A nanobody against an archaeal TldD/E protein

An arginine in a loop of the target marks this binding site, where it meets two tyrosines of a 126-residue nanobody. The target is the metalloprotease TldD/E C-terminal domain-containing protein of a Candidatus Bathyarchaeota archaeon. All structures and outcomes in this ranked series of variants are computed predictions, unverified by experiment.

Target sequence: MEGRRRSWLSQPLGAGKTEGGRTAVILGQPALLSILSYTLVPALKADNVQRGRSPLKGRIGEKVFSPLLTLVDDGLLEGGLNTSSFDDEGVPSQRTPLIDRGVLIGFLYDHYRASKEEVESTGNAVRPASYASTPVIEPSNLVVKPSSLSPEGLLAETGRGFYVPYVQGAHSSNPESGEFSVVAAPVWLVEKGSLARPVRSIMLAGTVYGLLENLSGLASNVRAFGSLVAPWVSVEEVRVIGG

Starting binder: EVQLVESGGGVVQPGGSLRLSCAASGFTFSRYSMYWYRQAAGIERELIASIGPRGETDYVKSVKGRFTISRDNSENTMYLQMNSLRAEDTGLYYCAKSGVEADKDTIPDDDLLDYWGQGTLVTVSS

Folding the sequences together gives this model.
């Protein structure tokens, strides 16, 4: 488990190119969704777990993430984009804890994968083409528990780093290892605890497990974006590559 | 019946130390992750440290380097060693357990996530 702090960037950051290093990053909801969708979310699906394609296999009850992270799949979320009464196998939609204060709690199941482990389906079966197609496992509304800290408070606690609302290239991530390498454009500097000037682009790299282990704060500004319901989150020691 | 009993709180001067204990019963202690929380007056409980069943620890920024969480599975007891105490560490300290045993295949029962101790008071004052 990496627990060592890296030095802050030694040179001023500016518009355009920036030097590589490790720094704090605040992820907006679209950036967070993009990274999680191609890394963590596939790793939480029971079919991938059972096939040995998830790093989370065998780790239920283990402390894998920052204790600040609580993630729930809530198929009953009022007003949620993917809220429904039942999944495509007729299993009642449910609230399924996935991560509780950094501890891996469970996975998402359809009926077939649940029966192989003699557990219950979590109500996450989706038939992509028609009612006759073979179901796949999909999340419903992925909810990240917020804190009471305002977005301005999260910026103040971060002090210096980047605010990253969007990323590109997450689809090329490795779902079996959790490795990602994405481009953030546009991106804003965070200086003296406030949003400052924009930067043309940076690259973010690492694994989703390293990223979420270094989760250092959450804000209160919950927004729905696609299947994700989350606030801004801050992460320390993110590998940032300029230009 | 699950029980968590905190002890070891007291009054201490800034810079001082205290060691808190959480005695656990009614579950297989060694198979669960455990947490310390604190609550200052007028503020929601905040998580400050966690320890996994294999002894893996994690801390929030405000206590990292000053506090050490540990567990003794043979005594069903978790500890929090608090050094270099500051006035802002004043509050009621709680222990809690995770809802899921390590290495289980079962889907978690949400009811297990809410077990808390009664708390022990720490006052840091000059």
């Amino acid at each position: 488990m990496e627990g060592r702090r890296r030095s802050w960037l030694s040179q001023p950051l500016g518009a355009g190119k920036t030097e590589g290093g490790r720094t704090a990053v605040i992820l907006g909801q679209p950036a967070l969704l993009s990274i999680l969708s191609y890394t963590l979310v596939p790793a939480l699906k029971a079919d991938n777990v059972q096939r040995g394609r998830s790093p989370l296999k065998g780790r239920i009850g283990e402390k894998v993430f920052s204790p600040l992270l609580t993630l729930v799949d809530d198929g009953l979320l009022e007003g949620g984009l993917n809220t429904s009464s039942f999944d495509d196998e007729g299993v009642p939609s449910q609230r399924t804890p996935l991560i509780d204060r950094g501890v891996l709690i469970g996975f998402l199941y359809d009926h077939y994968r649940a029966s192989k482990e003699e557990v219950e389906s979590t109500g996450n079966a989706v038939r992509p083409a028609s009612y006759a197609s073979t179901p796949v496992i999909e999340p419903s509304n992925l909810v990240v528990k917020p804190s009471s800290l305002s977005p301005e408070g999260l910026l103040a606690e971060t002090g210096r780093g980047f605010y990253v609302p969007y990323v590109q290239g997450a689809h090329s991530s490795n779902p079996e290892s959790g490795e990602f390498s994405v481009v953030a454009a546009p991106v804003w500097l965070v200086e003296k605890g406030s949003l400052a000037r924009p930067v043309r682009s940076i690259m973010l790299a690492g694994t989703v497990y390293g990223l979420l282990e270094n989760l250092s704060g959450l804000a209160s500004n919950v927004r729905a974006f696609g299947s994700l319901v989350a606030p801004w989150v801050s992460v320390e020691e993110v590998r940032v590559i300029g230009g | 019946e699950v029980q968590l009993v905190e002890s070891g709180g007291g009054v201490v001067q800034p810079g001082g130390s205290l060691r808190l204990s959480c005695a656990a019963s009614g579950f297989t202690f060694s198979r669960y992750s455990m947490y310390w929380y604190r609550q200052a007056a007028g503020i929601e409980r905040e998580l400050i440290a966690s320890i996994g069943p294999r002894g893996e620890t994690d801390y929030v920024k405000s206590v990292k380097g000053r506090f050490t969480i540990s567990r003794d599975n043979s005594e069903n007891t978790m500890y929090l060693q608090m050094n270099s105490l500051r006035a802002e560490d004043t509050g009621l300290y709680y222990c809690a357990k995770s809802g899921v045993e390590a290495d289980k295949d079962t889907i978690p029962d949400d009811d297990l996530l809410d077990y808390w101790g009664q708390g022990t008071l720490v006052t840091v004052s000059s």

Residues are numbered sequentially along each chain, without an antibody scheme. The arginine is target Arg101, and the tyrosines are binder Tyr35 and Tyr37. Binder Leu47 rests on target Pro67, while binder Arg54 and Lys61 form salt bridges with target Glu62 and Glu236. The binder's CDR3 loop lies across target Ile60, Gly61 and Ile105.

Trial 1 makes T57R/D58W in CDR2. Binder Thr57 grazes target Lys63, while Asp58 forms a salt bridge with that lysine and lies against target Pro67. The pair is expected to raise affinity and becomes part of the parent sequence, on which subsequent mutations are made. Arg57 finds no lasting partner, Trp58 covers target Pro67 and Leu68, and binder Ile107 leaves target Val119. Nonpolar burial probably outweighs the lost salt bridge, although neither mutation is tested alone.

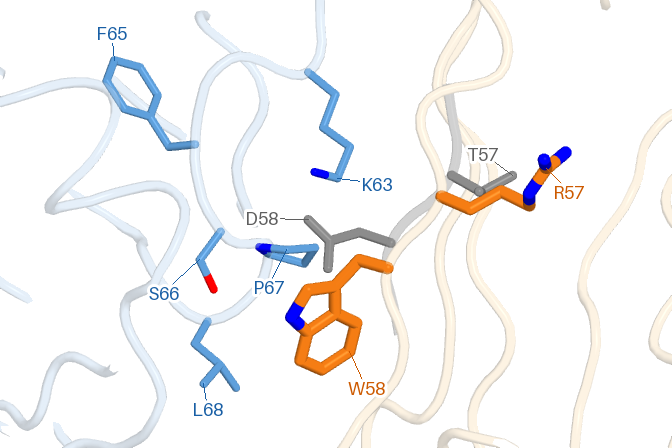
T57R/D58W near target Lys63, Pro67 and Leu68, with old side chains gray, new ones orange and target residues blue. Throughout, dashed lines are the polar contacts of just the one model drawn; the text goes by what most predictions agree on, which may be fewer bonds.

Trial 2 makes E101Y in CDR3, where Glu101 only brushes target Ile60 and Gly61. The predicted consequence for complex formation is a large loss. No reliable bound arrangement emerges, a result that the glutamate's slight contacts do not explain.

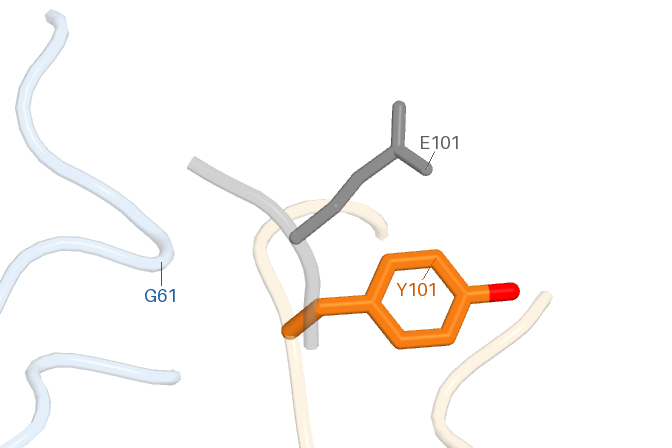
E101Y beside target Gly61.

Trial 3 combines W58M/D103Y. Binder Trp58 covers target Pro67 and Leu68, and Asp103 in CDR3 shares a backbone hydrogen bond with target Ile60, close to the negative charge of target Glu62. When introduced together, the mutations are predicted to impair binding severely. The binder's placement becomes uncertain. Loss of the aromatic face at 58 or added bulk at 103 could be responsible.

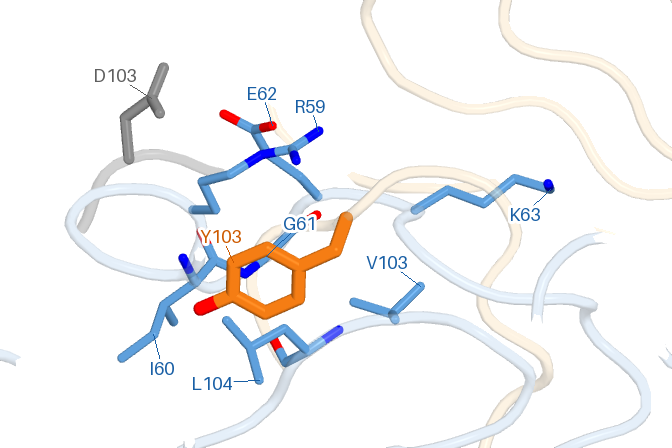
D103Y, laid onto the parent's pose, near target Ile60, Gly61 and Glu62.

Trial 4, E101D, shortens the glutamate at the edge of target Ile60 and Gly61. The prediction classes it as strongly affinity-reducing, with no dependable complex. Keeping the charge is apparently insufficient, and the reach of glutamate may help to shape CDR3.

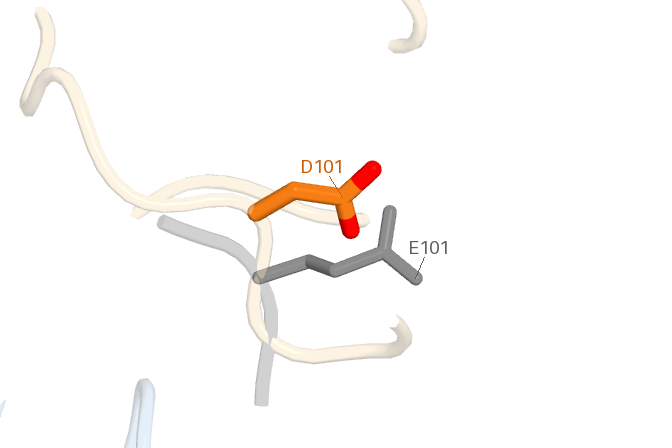
E101D, with no target residue close enough to be drawn.

Trial 5 makes S33W in CDR1, where the serine lightly meets target Gly61, Lys63 and Val103. The mutation is expected to lower affinity sharply. The model cannot place this variant securely, perhaps because an indole ring needs more room than these neighbours leave.

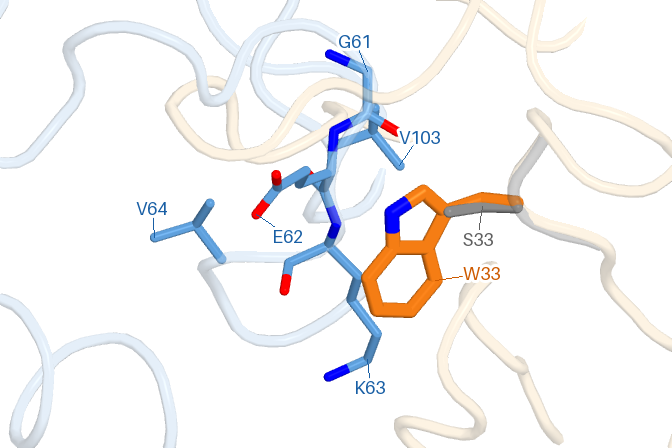
S33W, laid onto the parent's pose, near target Gly61, Lys63 and Val103.

Trial 6, D105R, reverses the charge of a CDR3 aspartate lying near target Glu117. Its computed effect on complex formation is a heavy loss, and the binding geometry is unresolved. Charge alone would suggest the opposite, so the aspartate may support the loop's conformation, or arginine may be too large.

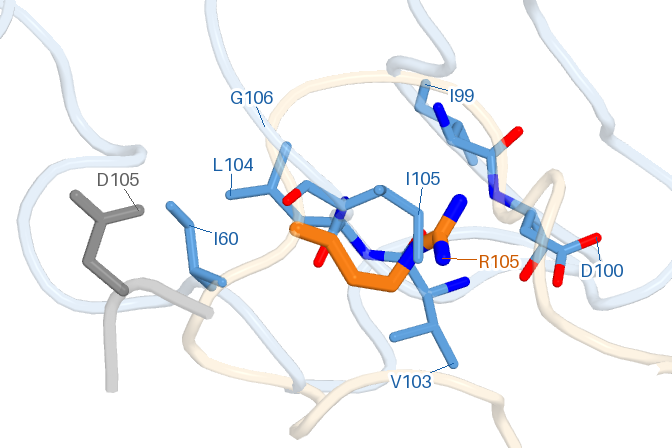
D105R, laid onto the parent's pose, near target Ile60, Asp100 and Ile105.

Trial 7, D103G, removes the acidic side chain near target Glu62 from the residue whose backbone bonds to target Ile60. When introduced into this binder, it improves predicted binding, and it is carried forward. The hydrogen bond persists, binder Thr106 meets target Val119, and binder Ile107 meets target Ile60, although binder Asp114 nears the like-charged target Asp100. Glycine probably relieves repulsion from Glu62 while its small size and flexibility let the loop settle.

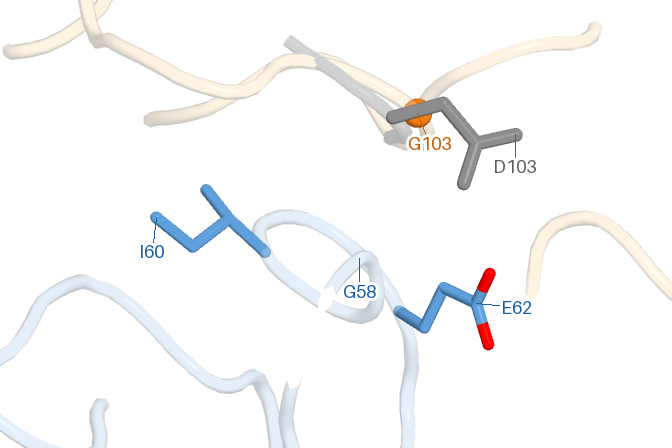
D103G beside target Gly58, Ile60 and Glu62.

Trial 8, G103M, puts a side chain back on the glycine bonded to target Ile60. The modelled effect is strongly affinity-reducing. The backbone bond survives, but binder Ile107 loses its contact with Ile60. Since methionine is also uncharged, glycine's advantage seems to involve size or backbone freedom.

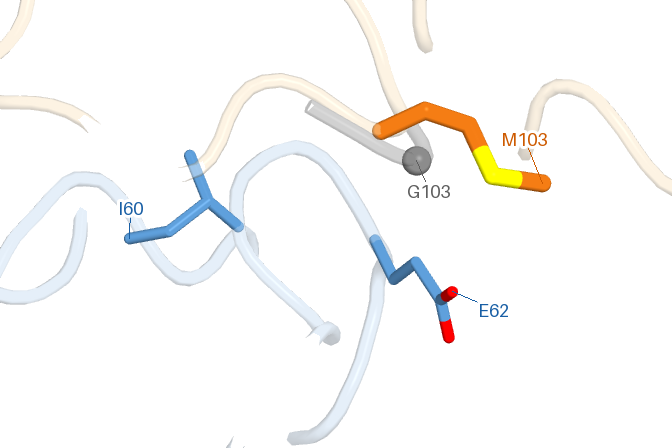
G103M beside target Ile60 and Glu62.

Trial 9 makes K104R at a CDR3 lysine that skims target Ile60. It is expected to leave affinity about the same, and the parent sequence keeps lysine. Arginine touches Ile60 just as lightly, suggesting that either base serves. Binder Ile107 again parts from Ile60, so that loss alone is unlikely to explain the preceding result.

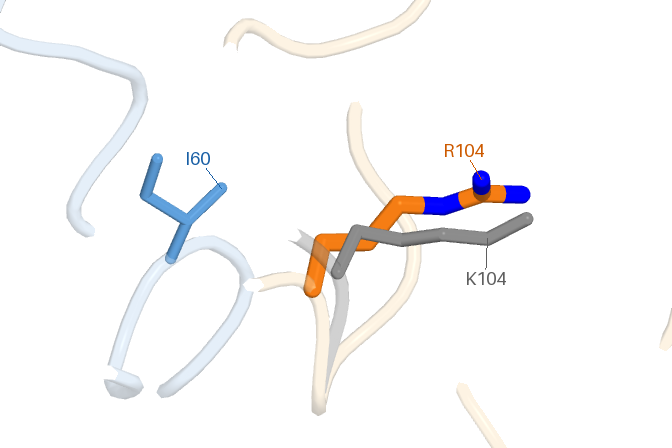
K104R beside target Ile60.

Trial 10 makes V100Q in CDR3, where the valine sits against target Gly61 and Ile105. For complex formation, the prediction is a large loss. No trustworthy pose remains, plausibly because a longer, polar amide is a poor match for the target's isoleucine.

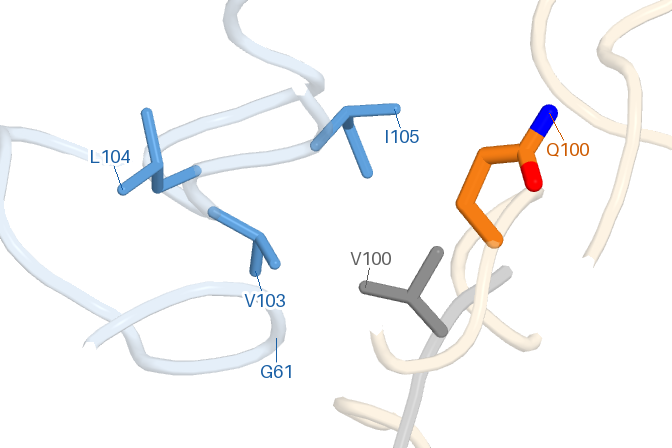
V100Q near target Gly61, Val103 and Ile105.

Trial 11, V100K, replaces the same valine against target Gly61 and Ile105 with lysine. In this binder, the mutation is predicted to impair binding greatly, again leaving the complex ill-defined. Both results suggest a need for a compact nonpolar group, although they do not separate size from polarity.

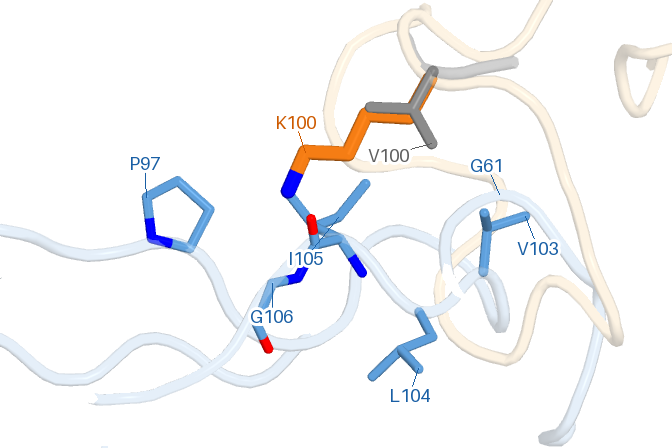
V100K, laid onto the parent's pose, near target Gly61, Pro97 and Ile105.

Trial 12 makes Y35I in CDR1. The tyrosine lies along target Arg101 and hydrogen-bonds to its backbone. The mutation is computed to be strongly affinity-reducing, and the binder finds no convincing position. Isoleucine has neither the flat ring nor the hydroxyl, so both interactions are probably forfeited.

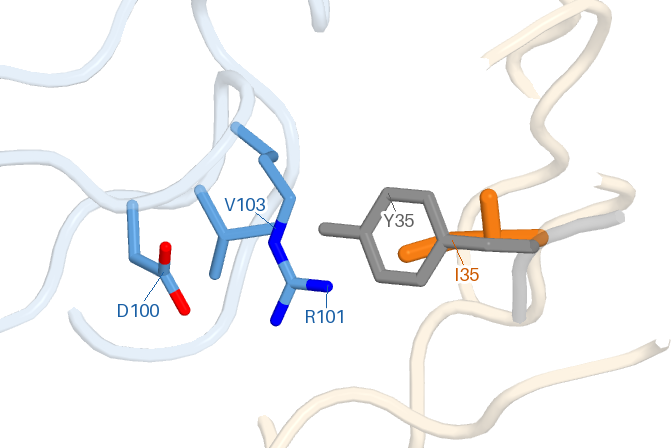
Y35I near target Asp100, Arg101 and Val103.

Trial 13 combines S33K/S50G. Binder Ser33 lies at the fringe of target Gly61, Lys63 and Val103, and Ser50 in CDR2 rests on target Pro67. The pair is expected to lower affinity steeply, with no well-defined interface. Lysine may crowd the site, as proposed for tryptophan, or repel Lys63, but the loss of Ser50 could matter as much.

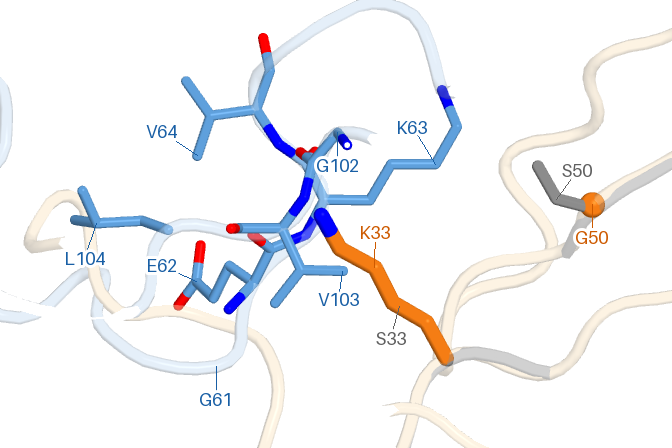
S33K/S50G, laid onto the parent's pose, near target Gly61, Lys63 and Val103.

Trial 14 makes I107N in CDR3, where the isoleucine contacts target Ile60 and Ile105. The predicted consequence for complex formation is a large gain, and the mutation joins the parent sequence. Asn107 lies against target Gly106 and Tyr109 and hydrogen-bonds to the backbone of target Phe107, while binder Pro108 picks up contact with Ile105. The amide probably fixes the loop with a directional bond that isoleucine cannot make, leaving the nonpolar contact to its neighbour.

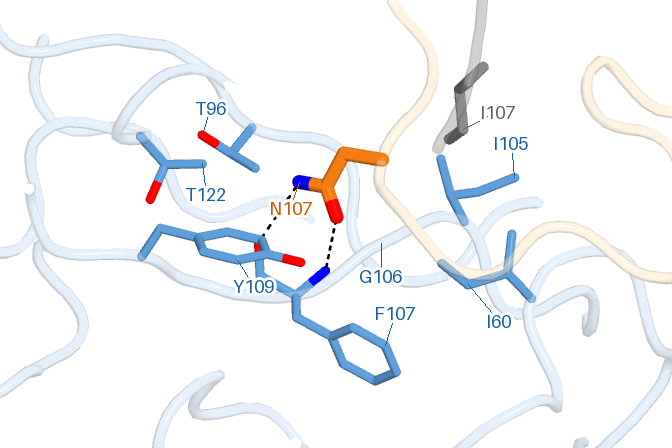
I107N, with the old binder laid onto the new pose, near target Ile105, Gly106, Phe107 and Tyr109.

Trial 15, T106P, changes the adjacent threonine, which leans on target Glu117 and Val119. When introduced, it severely impairs modelled binding. Pro106 contacts target Ile60, Phe107 and Tyr109 instead, while binder Asn107 loses target Gly106 and binder Pro108 loses target Ile105. Proline's constrained backbone likely redirects the loop at its neighbours' expense.

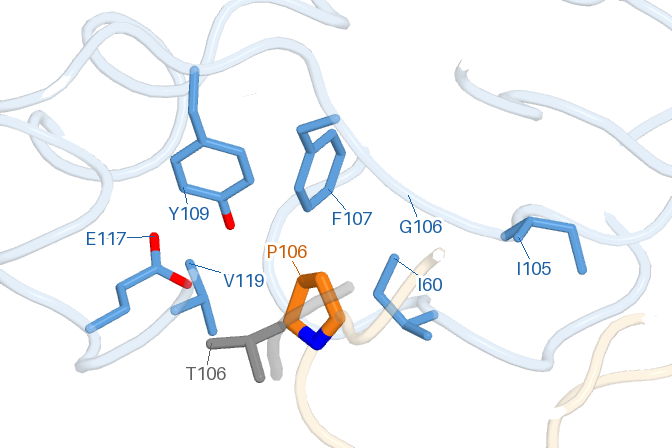
T106P near target Ile60, Phe107, Tyr109, Glu117 and Val119.

Trial 16 makes G99F at a CDR3 glycine with no persistent target contact. The prediction is affinity-enhancing, and the mutation is kept. Phe99 lies against target Asp100 and Ile105, while a salt bridge between binder Asp114 and target Arg101 disappears. The ring probably covers enough unused surface to repay that loss.

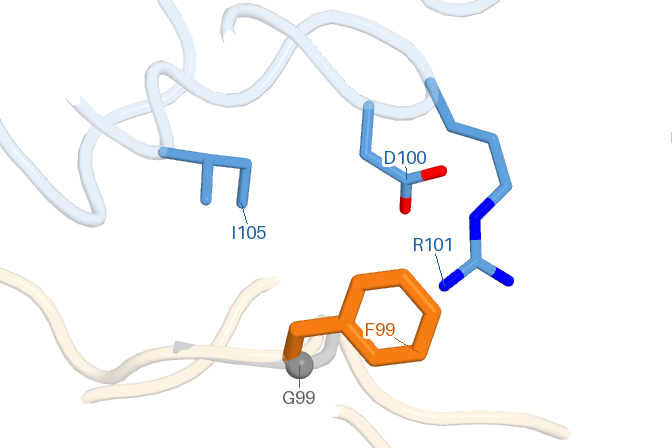
G99F near target Asp100, Arg101 and Ile105.

The best design of the series carries T57R/D58W/G99F/D103G/I107N. It is predicted to bind far better than the start, and its interface is modelled with confidence.

Final binder: EVQLVESGGGVVQPGGSLRLSCAASGFTFSRYSMYWYRQAAGIERELIASIGPRGERWYVKSVKGRFTISRDNSENTMYLQMNSLRAEDTGLYYCAKSFVEAGKDTNPDDDLLDYWGQGTLVTVSS

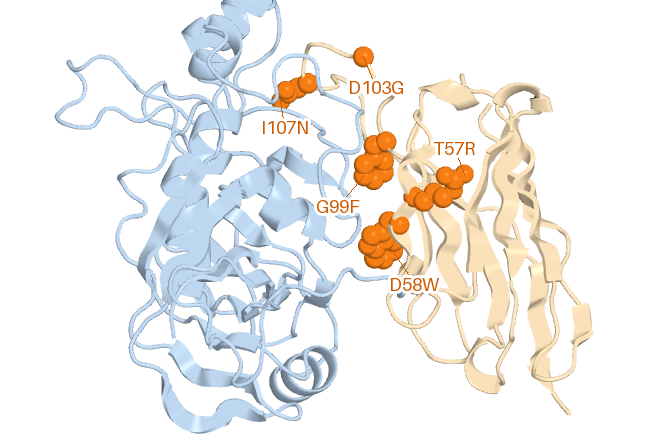
The whole final complex, with the target pale blue, the binder pale orange and side chains that differ from the start as orange spheres.

The predictions favor a binder that covers the nonpolar patches on this target's loops and hydrogen-bonds to their backbone. Binder Tyr35 and Tyr37 hold target Arg101. A broad aromatic side chain at binder position 58, introduced together with Arg57, covers target Pro67 and Leu68, with binder Leu47 and Ser50 also on the proline. Target Ile105 is surrounded by the binder's aromatic Phe99, compact Val100 and Pro108. The favored backbone partners are glycine at binder position 103, for target Ile60, and asparagine at 107, for target Phe107. The salt bridges of binder Arg54 and Lys61 remain, though no trial tests them.

The predictions disfavor bulk at binder positions 33 and 103, long polar side chains at 100, isoleucine in place of Tyr35, and proline at 106. They also favor keeping binder Glu101 and Asp105, whose contacts give little sign of their importance. On this surface, the better designs appear to be those that add packing or a backbone hydrogen bond while letting CDR3 keep a shape that fits.